# Side-chain swaps in a nanobody against a stress-response A/B barrel protein

The target, a stress-response A/B barrel domain-containing protein from an Actinomycetes bacterium: MLSVRWKAGAAATERGARLMAATEARFGRYRDLPGVAIAALRLRRSWPTLDGAVALSLAAQPLKRTTRSISVWQSEEHLLAFLHSPAHLAIVRRYRGRLSIRSVIWSSGSFNPACARDEAERHLSD

The starting binder, a 125-residue nanobody: QVQLVESGGGSVQAGGSLRLSCAASGQTRFLNVSGWFRQAPGKEREGVAALFTLLDEPYYADSVKGRFTVSLDNAKNTVYLQMNSLKPEDTALYYCAAGNDFFIPDLDDGSFAYWGQGTQVTVSA

This is the structural model for those sequences.
């Protein structure tokens, strides 16, 4: 598993319960991985300006043609707004039919970066 | 986290119409795809139709294109399959399915995390 350091978002220092989302994306072809990786890294760079975003973790398993992300949000409403955002929809349009995803979403009383990757792995394995 | 309940199945003569309903409950706000699969006796389950809500894009199997219409009522959290010009080969157990995939998967069932119990559709000659 190749991973990058957690990226703090605009809401990283705010208190309260967190909405956790973990996504595993599967690619049909290796040639799609570089483009998705670039899109993910661009999103990571903009993460500190994204409304309601607390944290982001990105990881890849190139030999399995998969990527994983964990995003942490102040609320369901913030995640929904991101999903419908022009930036996210542009990625969806570009990669539709070229990959599939599985996502799990859960609430946590707080965000703990030391435990969050293991927590996401448990949810994704079910 | 998501439960799906189908209704509207039944028996109809060839050329007739039926409308299937799929009511969703639970954490439905993050569903991005909803669709219908069917399985005839002795055959593998096959995709019939799906709706990708982020892009408002319907998808149909070739065998039903032009005859079946998938739609969503967000206020009721209900997905419909309008089946017109029914043929005996449409006889099957019809399953509602849903998932949170943001991309257009093939109509293979691997992209759908949540499934209903199924509703029987029988089309007599």
């Amino acid at each position: 598993m190749l991973s990058v350091r957690w990226k703090a978002g605009a809401a990283a220092t705010e208190r309260g319960a967190r909405l956790m989302a973990a996504t595993e994306a599967r690619f049909g072809r290796y040639r799609d991985l570089p483009g998705v990786a670039i899109a993910a890294l661009r999103l990571r760079r903009s993460w500190p300006t994204l409304d309601g975003a607390v944290a982001l973790s990105l990881a890849a398993q190139p030999l399995k043609r998969t990527t994983r992300s964990i995003s942490v949000w102040q609320s369901e409403e913030h995640l929904l707004a991101f999903l419908h955002s022009p930036a996210h929809l542009a990625i969806v349009r570009r990669y539709r039919g070229r990959l599939s995803i599985r996502s799990v979403i859960w609430s946590s009383g707080s965000f703990n970066p030391a435990c969050a990757r293991d927590e996401a792995e448990r949810h994704l394995s079910d | 986290q998501v439960q799906l309940v189908e209704s509207g199945g039944g028996s109809v003569q060839a050329g007739g119409s039926l409308r299937l309903s799929c009511a969703a409950s639970g954490q439905t706000r993050f569903l991005n795809v909803s669709g219908w699969f069917r399985q005839a006796p002795g055959k593998e389950r096959e995709g019939v139709a799906a709706l990708f809500t982020l892009l408002d894009e319907p998808y149909y199997a070739d065998s039903v294109k032009g005859r079946f219409t998938v739609s969503l009522d967000n206020a009721k959290n209900t997905v419909y399959l309008q089946m017109n010009s029914l043929k005996p080969e449409d006889t099957a157990l019809y399953y509602c399915a849903a998932g949170n995939d943001f991309f257009i998967p093939d109509l293979d069932d691997g992209s759908f995390a949540y499934w209903g119990q199924g509703t029987q559709v029988t089309v007599s000659a």

The site on the target comprised a helical stretch from E76 to Y95, a loop at R96 and G97, and a strand from L99 to I105. Numbering is sequential along each chain rather than by an antibody scheme, and every swap refers to the binder.

At the start, R29 in the binder's CDR1 formed salt bridges with target E76 and E77, while F30 lay against nearby leucines. In CDR2, L54 and L55 rested on the helical surface and E57 paired with target R96. In CDR3, N100 and D101 hydrogen-bonded to the strand's backbone, while F102 and F103 covered largely hydrophobic ground between helix and strand.

All structures and binding effects described here are model predictions, not experimental findings.

## S34Y, N100F and I104E

The first candidate combined S34Y, N100F and I104E, and was a better predicted binder than the start. In CDR3, N100 had hydrogen-bonded to the backbone of target S103, whereas F100 laid its ring against target L83, S103 and I105. I104 had only grazed target R96, but E104 formed a salt bridge with it. Position 34 in CDR1 made no steady contact either way.

The pose shifted, and binder D101 moved its backbone bond from target I101 to S103. Added hydrophobic cover and charge pairing may both have helped, though no swap was isolated. All three were carried forward.

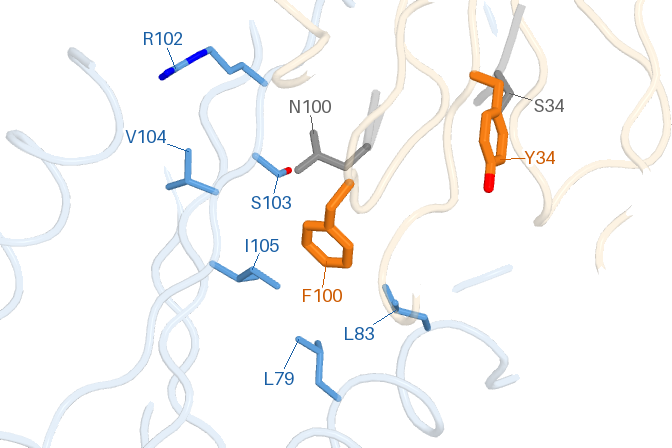
N100F and S34Y near target L79, L83, S103 and I105, with old side chains gray, new ones orange and target residues blue. These views use one predicted model apiece and draw its polar contacts as dashes; only those that persist from model to model count as bonds in the text.

## R29L and F52I

With R29L and F52I, the modelled interaction became much weaker than in the best design so far. R29 had paired with target E77 and leaned on L80, while F52 in CDR2 had touched target V92. The candidate could not be placed reliably. Leucine cannot form a salt bridge, which is a plausible cause, but F52I may have contributed.

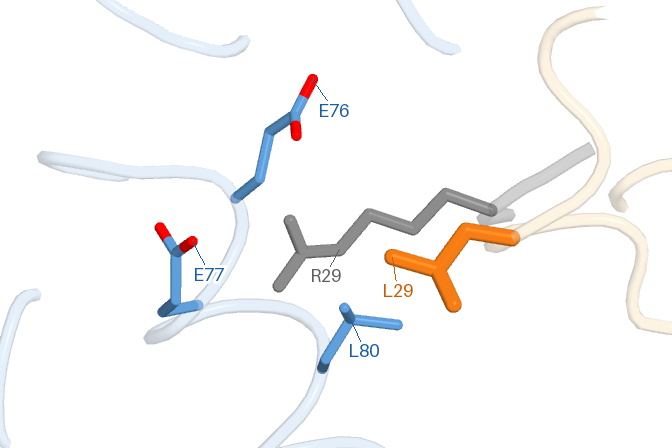
R29L beside target E76, E77 and L80, with the variant laid onto the earlier pose.

## F102S and E104I

Swapping in F102S and E104I left the score about level. F102 had reached target A21, L79, F82 and L83; in a shifted pose, S102 instead made a backbone hydrogen bond with target R96. I104 gave up the salt bridge to R96 and settled against target S100. Rearrangement may have offset the losses, suggesting that neither the ring nor the charge was indispensable. The best design so far stood.

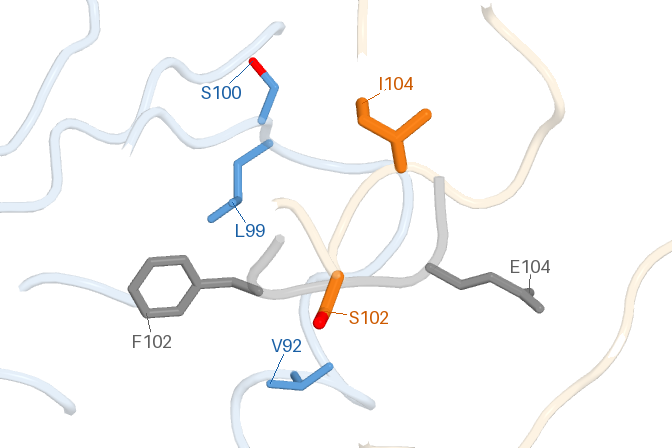
F102S and E104I near target V92, L99 and S100, with the old binder laid onto the new pose.

## P58A and E104V

The candidate carrying P58A and E104V was inferior by the score and was dropped. V104 still touched target R96 but could not pair with its charge, and A58 lost proline's faint contact with the same residue. Binder L54 also came away from target L83 and L89, and L55 from R96. Removing a rigid proline may have loosened CDR2, although its effect could not be separated from the lost salt bridge.

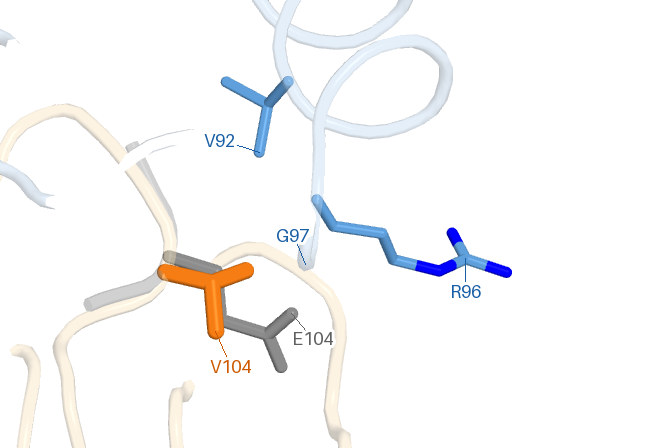
E104V beside target V92, R96 and G97.

## N32L and F102P

N32L with F102P strengthened the modelled interaction. The pose shifted again: P102 sat against target V92 and I101, away from the pocket around L79 and F82 that F102 had occupied. Binder D101 regained its bond to the backbone of target I101. In CDR1, N32 had brushed target L83, while L32 made no steady contact.

Proline offers a compact nonpolar surface and restricts the backbone, so it may have held CDR3 in a shape suited to the strand. Both swaps joined the best design so far.

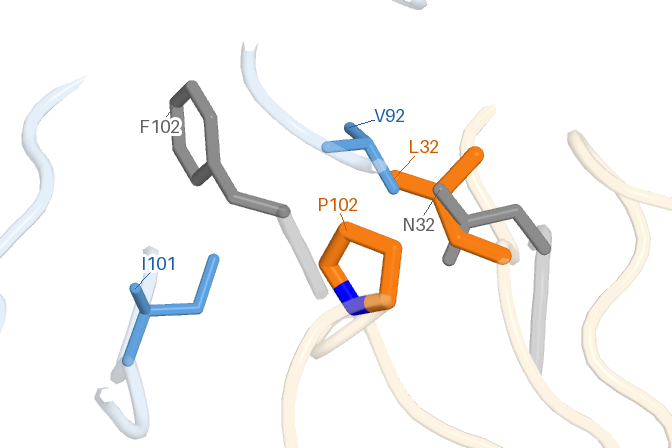
F102P and N32L with target V92 and I101, the old binder laid onto the new pose.

## R29Y, F30W and E57Q

Together, R29Y, F30W and E57Q made a far poorer predicted binder. Y29 touched target L19, E76 and I105, but the salt bridges to E76 and E77 were gone. W30 lay against target S103 and I105, having left L79 and L80. Q57 reduced the salt bridge with target R96 to a hydrogen bond. The new contacts apparently could not make up for the lost charge pairs and leucine packing.

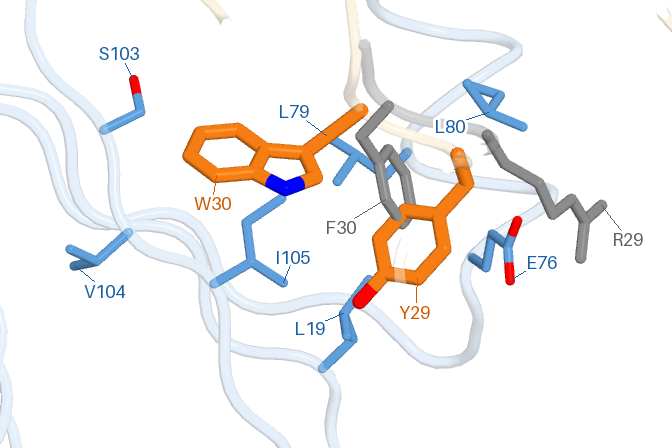
F30W and R29Y among target L19, E76, L79, L80 and I105.

## L54F, L55D and F100W

The modelled interaction weakened with L54F, L55D and F100W. F54 kept target L89 but lost H84. L55 had spread across target V92, R93 and R96, whereas D55 only formed a salt bridge with R93. W100 added contact with target I105. Binder D56 also paired with R93, but E57 lost its bridge to R96. New charge pairs seemed a poor exchange for the leucines' fit, and the candidate was set aside.

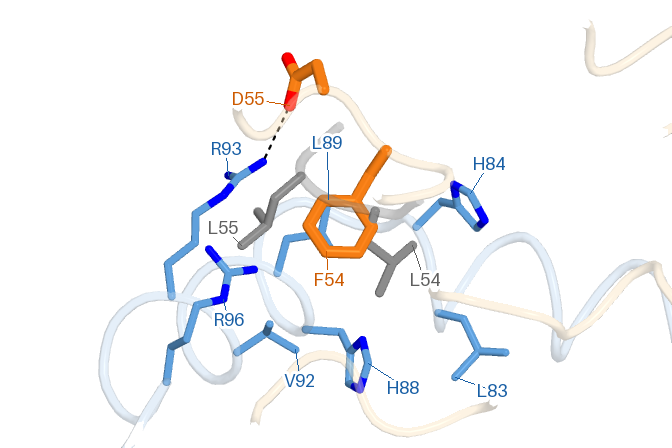
L54F and L55D facing target H84, L89, V92, R93 and R96.

## L54Y, F100H and D101E

L54Y, F100H and D101E gave a candidate that was far inferior by the score. No dependable pose emerged. Previously, L54 had met target H84 and L89, F100 had met S103, and D101 had bonded to the backbone of I101. Glutamate keeps aspartate's charge but is longer, which could upset such a bond. The bulkier Y54 and more polar H100 were equally possible causes.

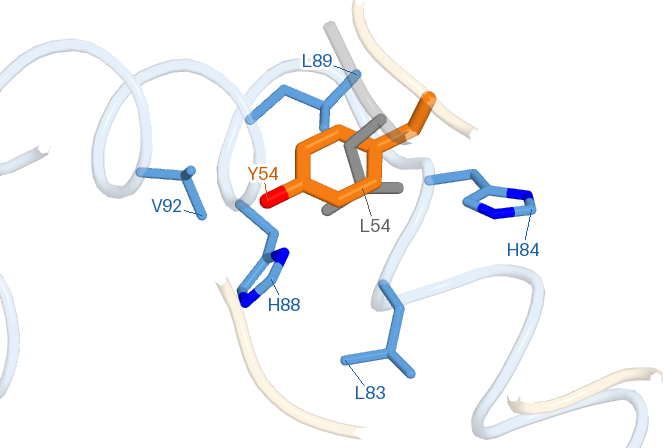
L54Y near target L83, H84, H88, L89 and V92.

## E104V and P105G

Pairing E104V with P105G left predicted binding essentially unchanged. By this stage E104 had no salt bridge and only skimmed target L99 and S100, so there was probably little to lose. V104 made a backbone hydrogen bond with target R96, while G105 loosened proline's contact with target G97. Neither swap was kept.

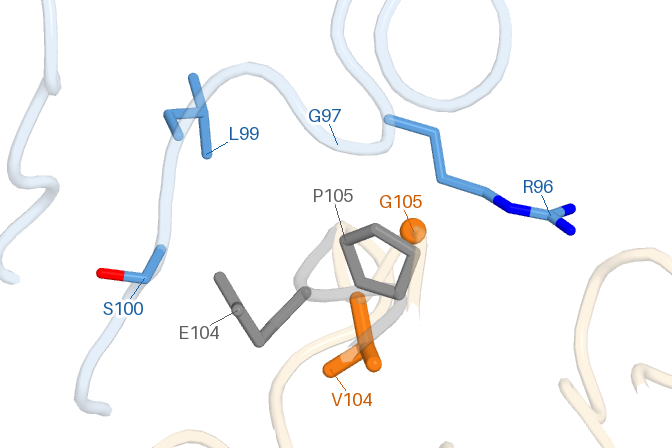
P105G and E104V beside target R96, G97, L99 and S100.

## R29A, D101Y and F103I

R29A, D101Y and F103I sharply weakened the modelled interaction, and the binding position became uncertain. These swaps removed the arginine paired with target E76 and E77, the aspartate bonded to the strand, and the ring covering target I91, V92, Y95, L99 and I101. Any of those losses could have mattered.

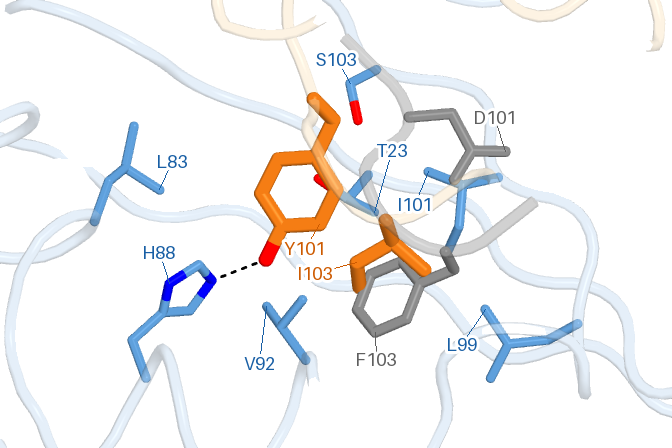
F103I and D101Y near target L83, H88, V92, L99, I101 and S103.

## F52N and P105A

The candidate with F52N and P105A was superior by the score and became the best design so far. Both swaps reduced direct contact: F52 had pressed against target R96 and P105 against G97, while their replacements only brushed the target. Elsewhere, binder F30 and L54 gained target L83 and F103 gained R96, although other contacts were lost. Smaller residues may have let their neighbours settle, but the contacts gave no clear explanation.

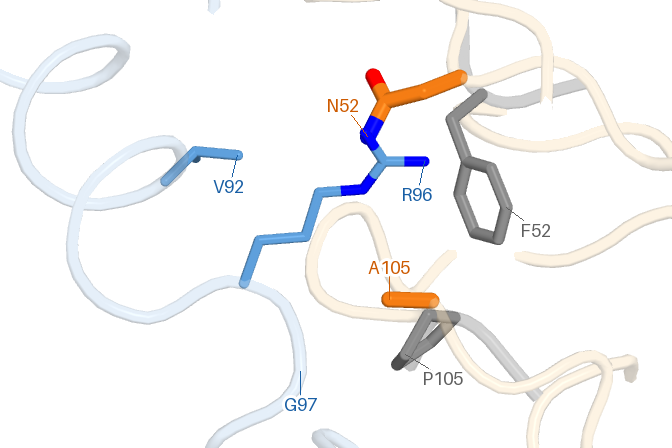
P105A and F52N near target V92, R96 and G97.

## R29H and F103P

Introducing R29H and F103P produced a much poorer predicted binder. It had no trustworthy pose. Histidine is shorter than arginine and mostly uncharged, so it is an unlikely partner for both target E76 and E77. Proline lacks both the broad ring of F103 and a backbone NH, which may have endangered the main-chain bond with target G97.

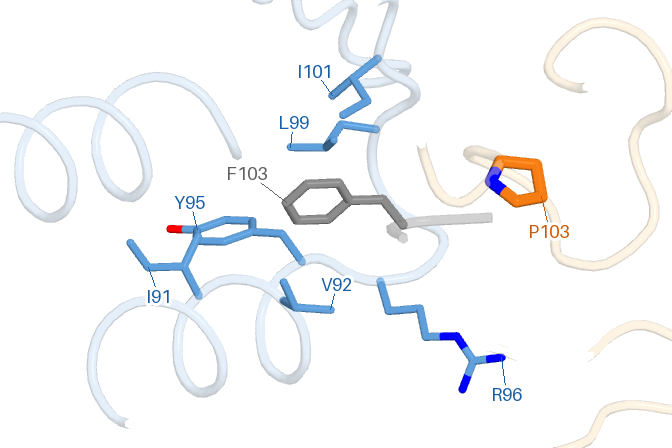
F103P among target I91, V92, Y95, R96, L99 and I101, with the variant laid onto the earlier pose.

## L32K, D101Q and F103T

With L32K, D101Q and F103T, the score was far inferior and no convincing complex formed in the model. L32 had only grazed target L83, whereas D101 had bonded to the strand and F103 had filled the hydrophobic patch beside it. A small, polar threonine would cover that patch poorly. Since binder R29 was retained, it evidently could not secure the pose against these changes.

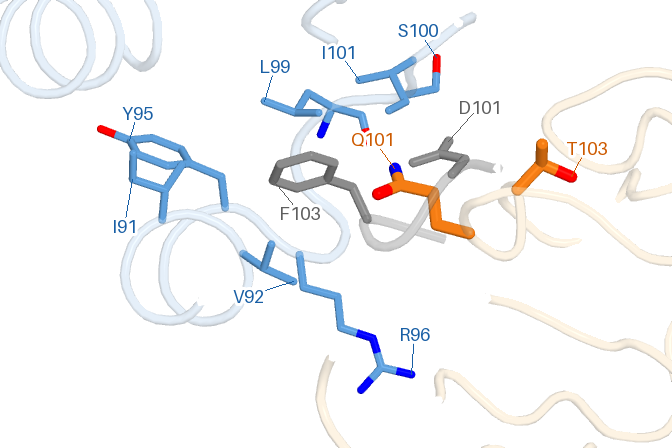
F103T and D101Q near target I91, V92, Y95, L99, S100 and I101, with the variant laid onto the earlier pose.

## D101V, P102E and E104R

The modelled interaction grew far weaker with D101V, P102E and E104R. V101 lost the hydrogen bond to the backbone of target I101, which valine's side chain cannot make. E102 put a charge where proline had fitted against target V92 and I101, and made only glancing contact. R104 moved from target R96 to L99 and S100. CDR3 had probably lost much of its hold on the strand.

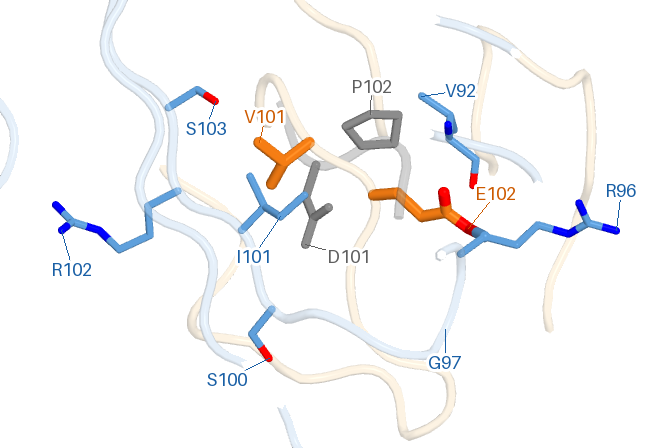
P102E and D101V beside target V92, S100, I101 and S103.

## L31I, G99T and A105G

L31I, G99T and A105G yielded a better predicted binder, and all were carried forward. Binder positions 31 and 99 had no steady target contact before or after, and G105 merely brushed target R96. The gains lay elsewhere: binder Q27 bonded to the backbone of target I105, L55 regained R96 and F100 regained S103, while F30 lost L83. The effect was probably indirect, through the shapes of CDR1 and CDR3.

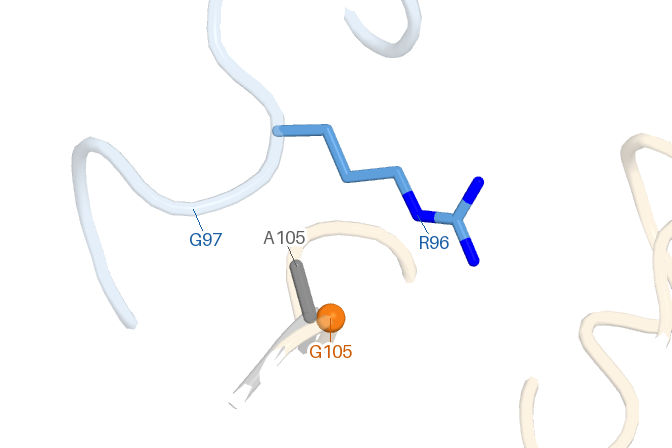
A105G beside target R96 and G97.

## L54T and L55P

The L54T and L55P candidate was far inferior by the score. T54 kept target H84 but lost L83 and L89, and P55 no longer held V92, R93 or R96. Binder E104 also lost its backbone bond with R96. With both swaps in adjacent positions, this was fairly direct evidence that the CDR2 tip needed nonpolar reach, though proline may also have bent the loop.

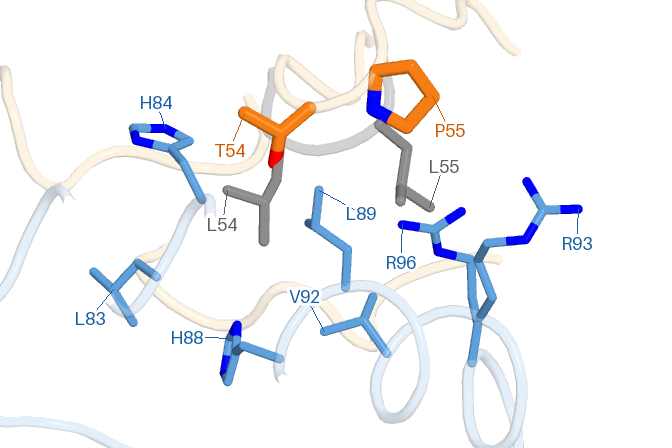
L54T and L55P facing target L83, H84, L89, V92, R93 and R96.

## L55M and F103Y

L55M with F103Y made little difference to the modelled interaction. M55 kept target V92 and R93 but lost R96, and binder L54 slipped off target L83. Y103 reproduced the phenylalanine's contacts, including the main-chain bond with target G97. Retaining a nonpolar chain and an aromatic ring seemed sufficient, but the best design so far was not replaced.

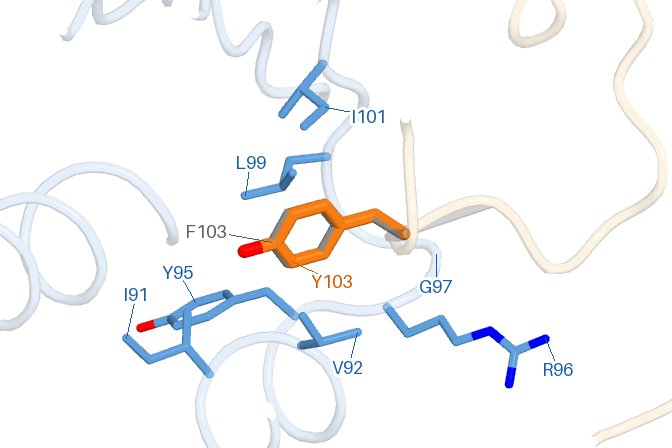
F103Y among target I91, V92, Y95, R96, G97, L99 and I101.

## L54Y, F100I and F103M

Combining L54Y, F100I and F103M gave a far poorer predicted binder, without a reliable pose. L54 had fitted against target L83, H84 and L89, F100 against S103 and I105, and F103 into the patch around V92 and L99. Isoleucine and methionine preserve hydrophobicity but not a flat ring, so shape may have mattered, as may tyrosine's bulk at position 54.

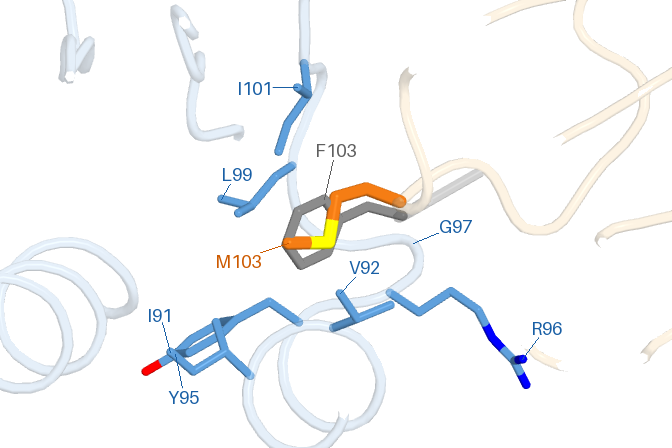
F103M among target I91, V92, Y95, R96, G97, L99 and I101.

## The resulting design

The best design overall carried L31I, N32L, S34Y, F52N, G99T, N100F, F102P, I104E and P105G. It was a far better predicted binder than the start, with a confidently modelled interface.

Its sequence: QVQLVESGGGSVQAGGSLRLSCAASGQTRFILVYGWFRQAPGKEREGVAALNTLLDEPYYADSVKGRFTVSLDNAKNTVYLQMNSLKPEDTALYYCAATFDPFEGDLDDGSFAYWGQGTQVTVSA

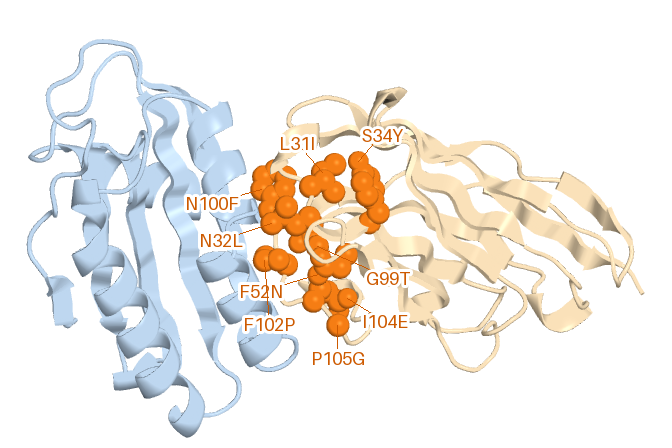
The whole final complex, with the target pale blue, the binder pale orange and side chains that differ from the start as orange spheres.

## What this target wants from a binder

Because swaps always came in groups, these preferences are inferences. In CDR1, the predictions favored arginine at 29 for target E76 and E77, and phenylalanine at 30 for target L79, L80 and I105. In CDR2, they favored leucine at 54 and leucine or methionine at 55 against the helical surface, with glutamate at 57 paired to target R96.

In CDR3, they favored phenylalanine at 100 over target S103 and I105, aspartate at 101 for the strand's backbone, and proline at 102 against target V92 and I101. Position 103 suited phenylalanine or tyrosine, covering target I91, V92, Y95, L99 and I101. The charge at 104 appeared optional, and the peripheral positions 52 and 105 accommodated asparagine and glycine.

The predictions argued against replacing binder R29, L54 or D101, or removing the aromatic ring at 103, since every candidate that did so was a poorer predicted binder. They also disfavored designs with a charge at 55 or 102, where the side chains faced the nonpolar surface around target V92.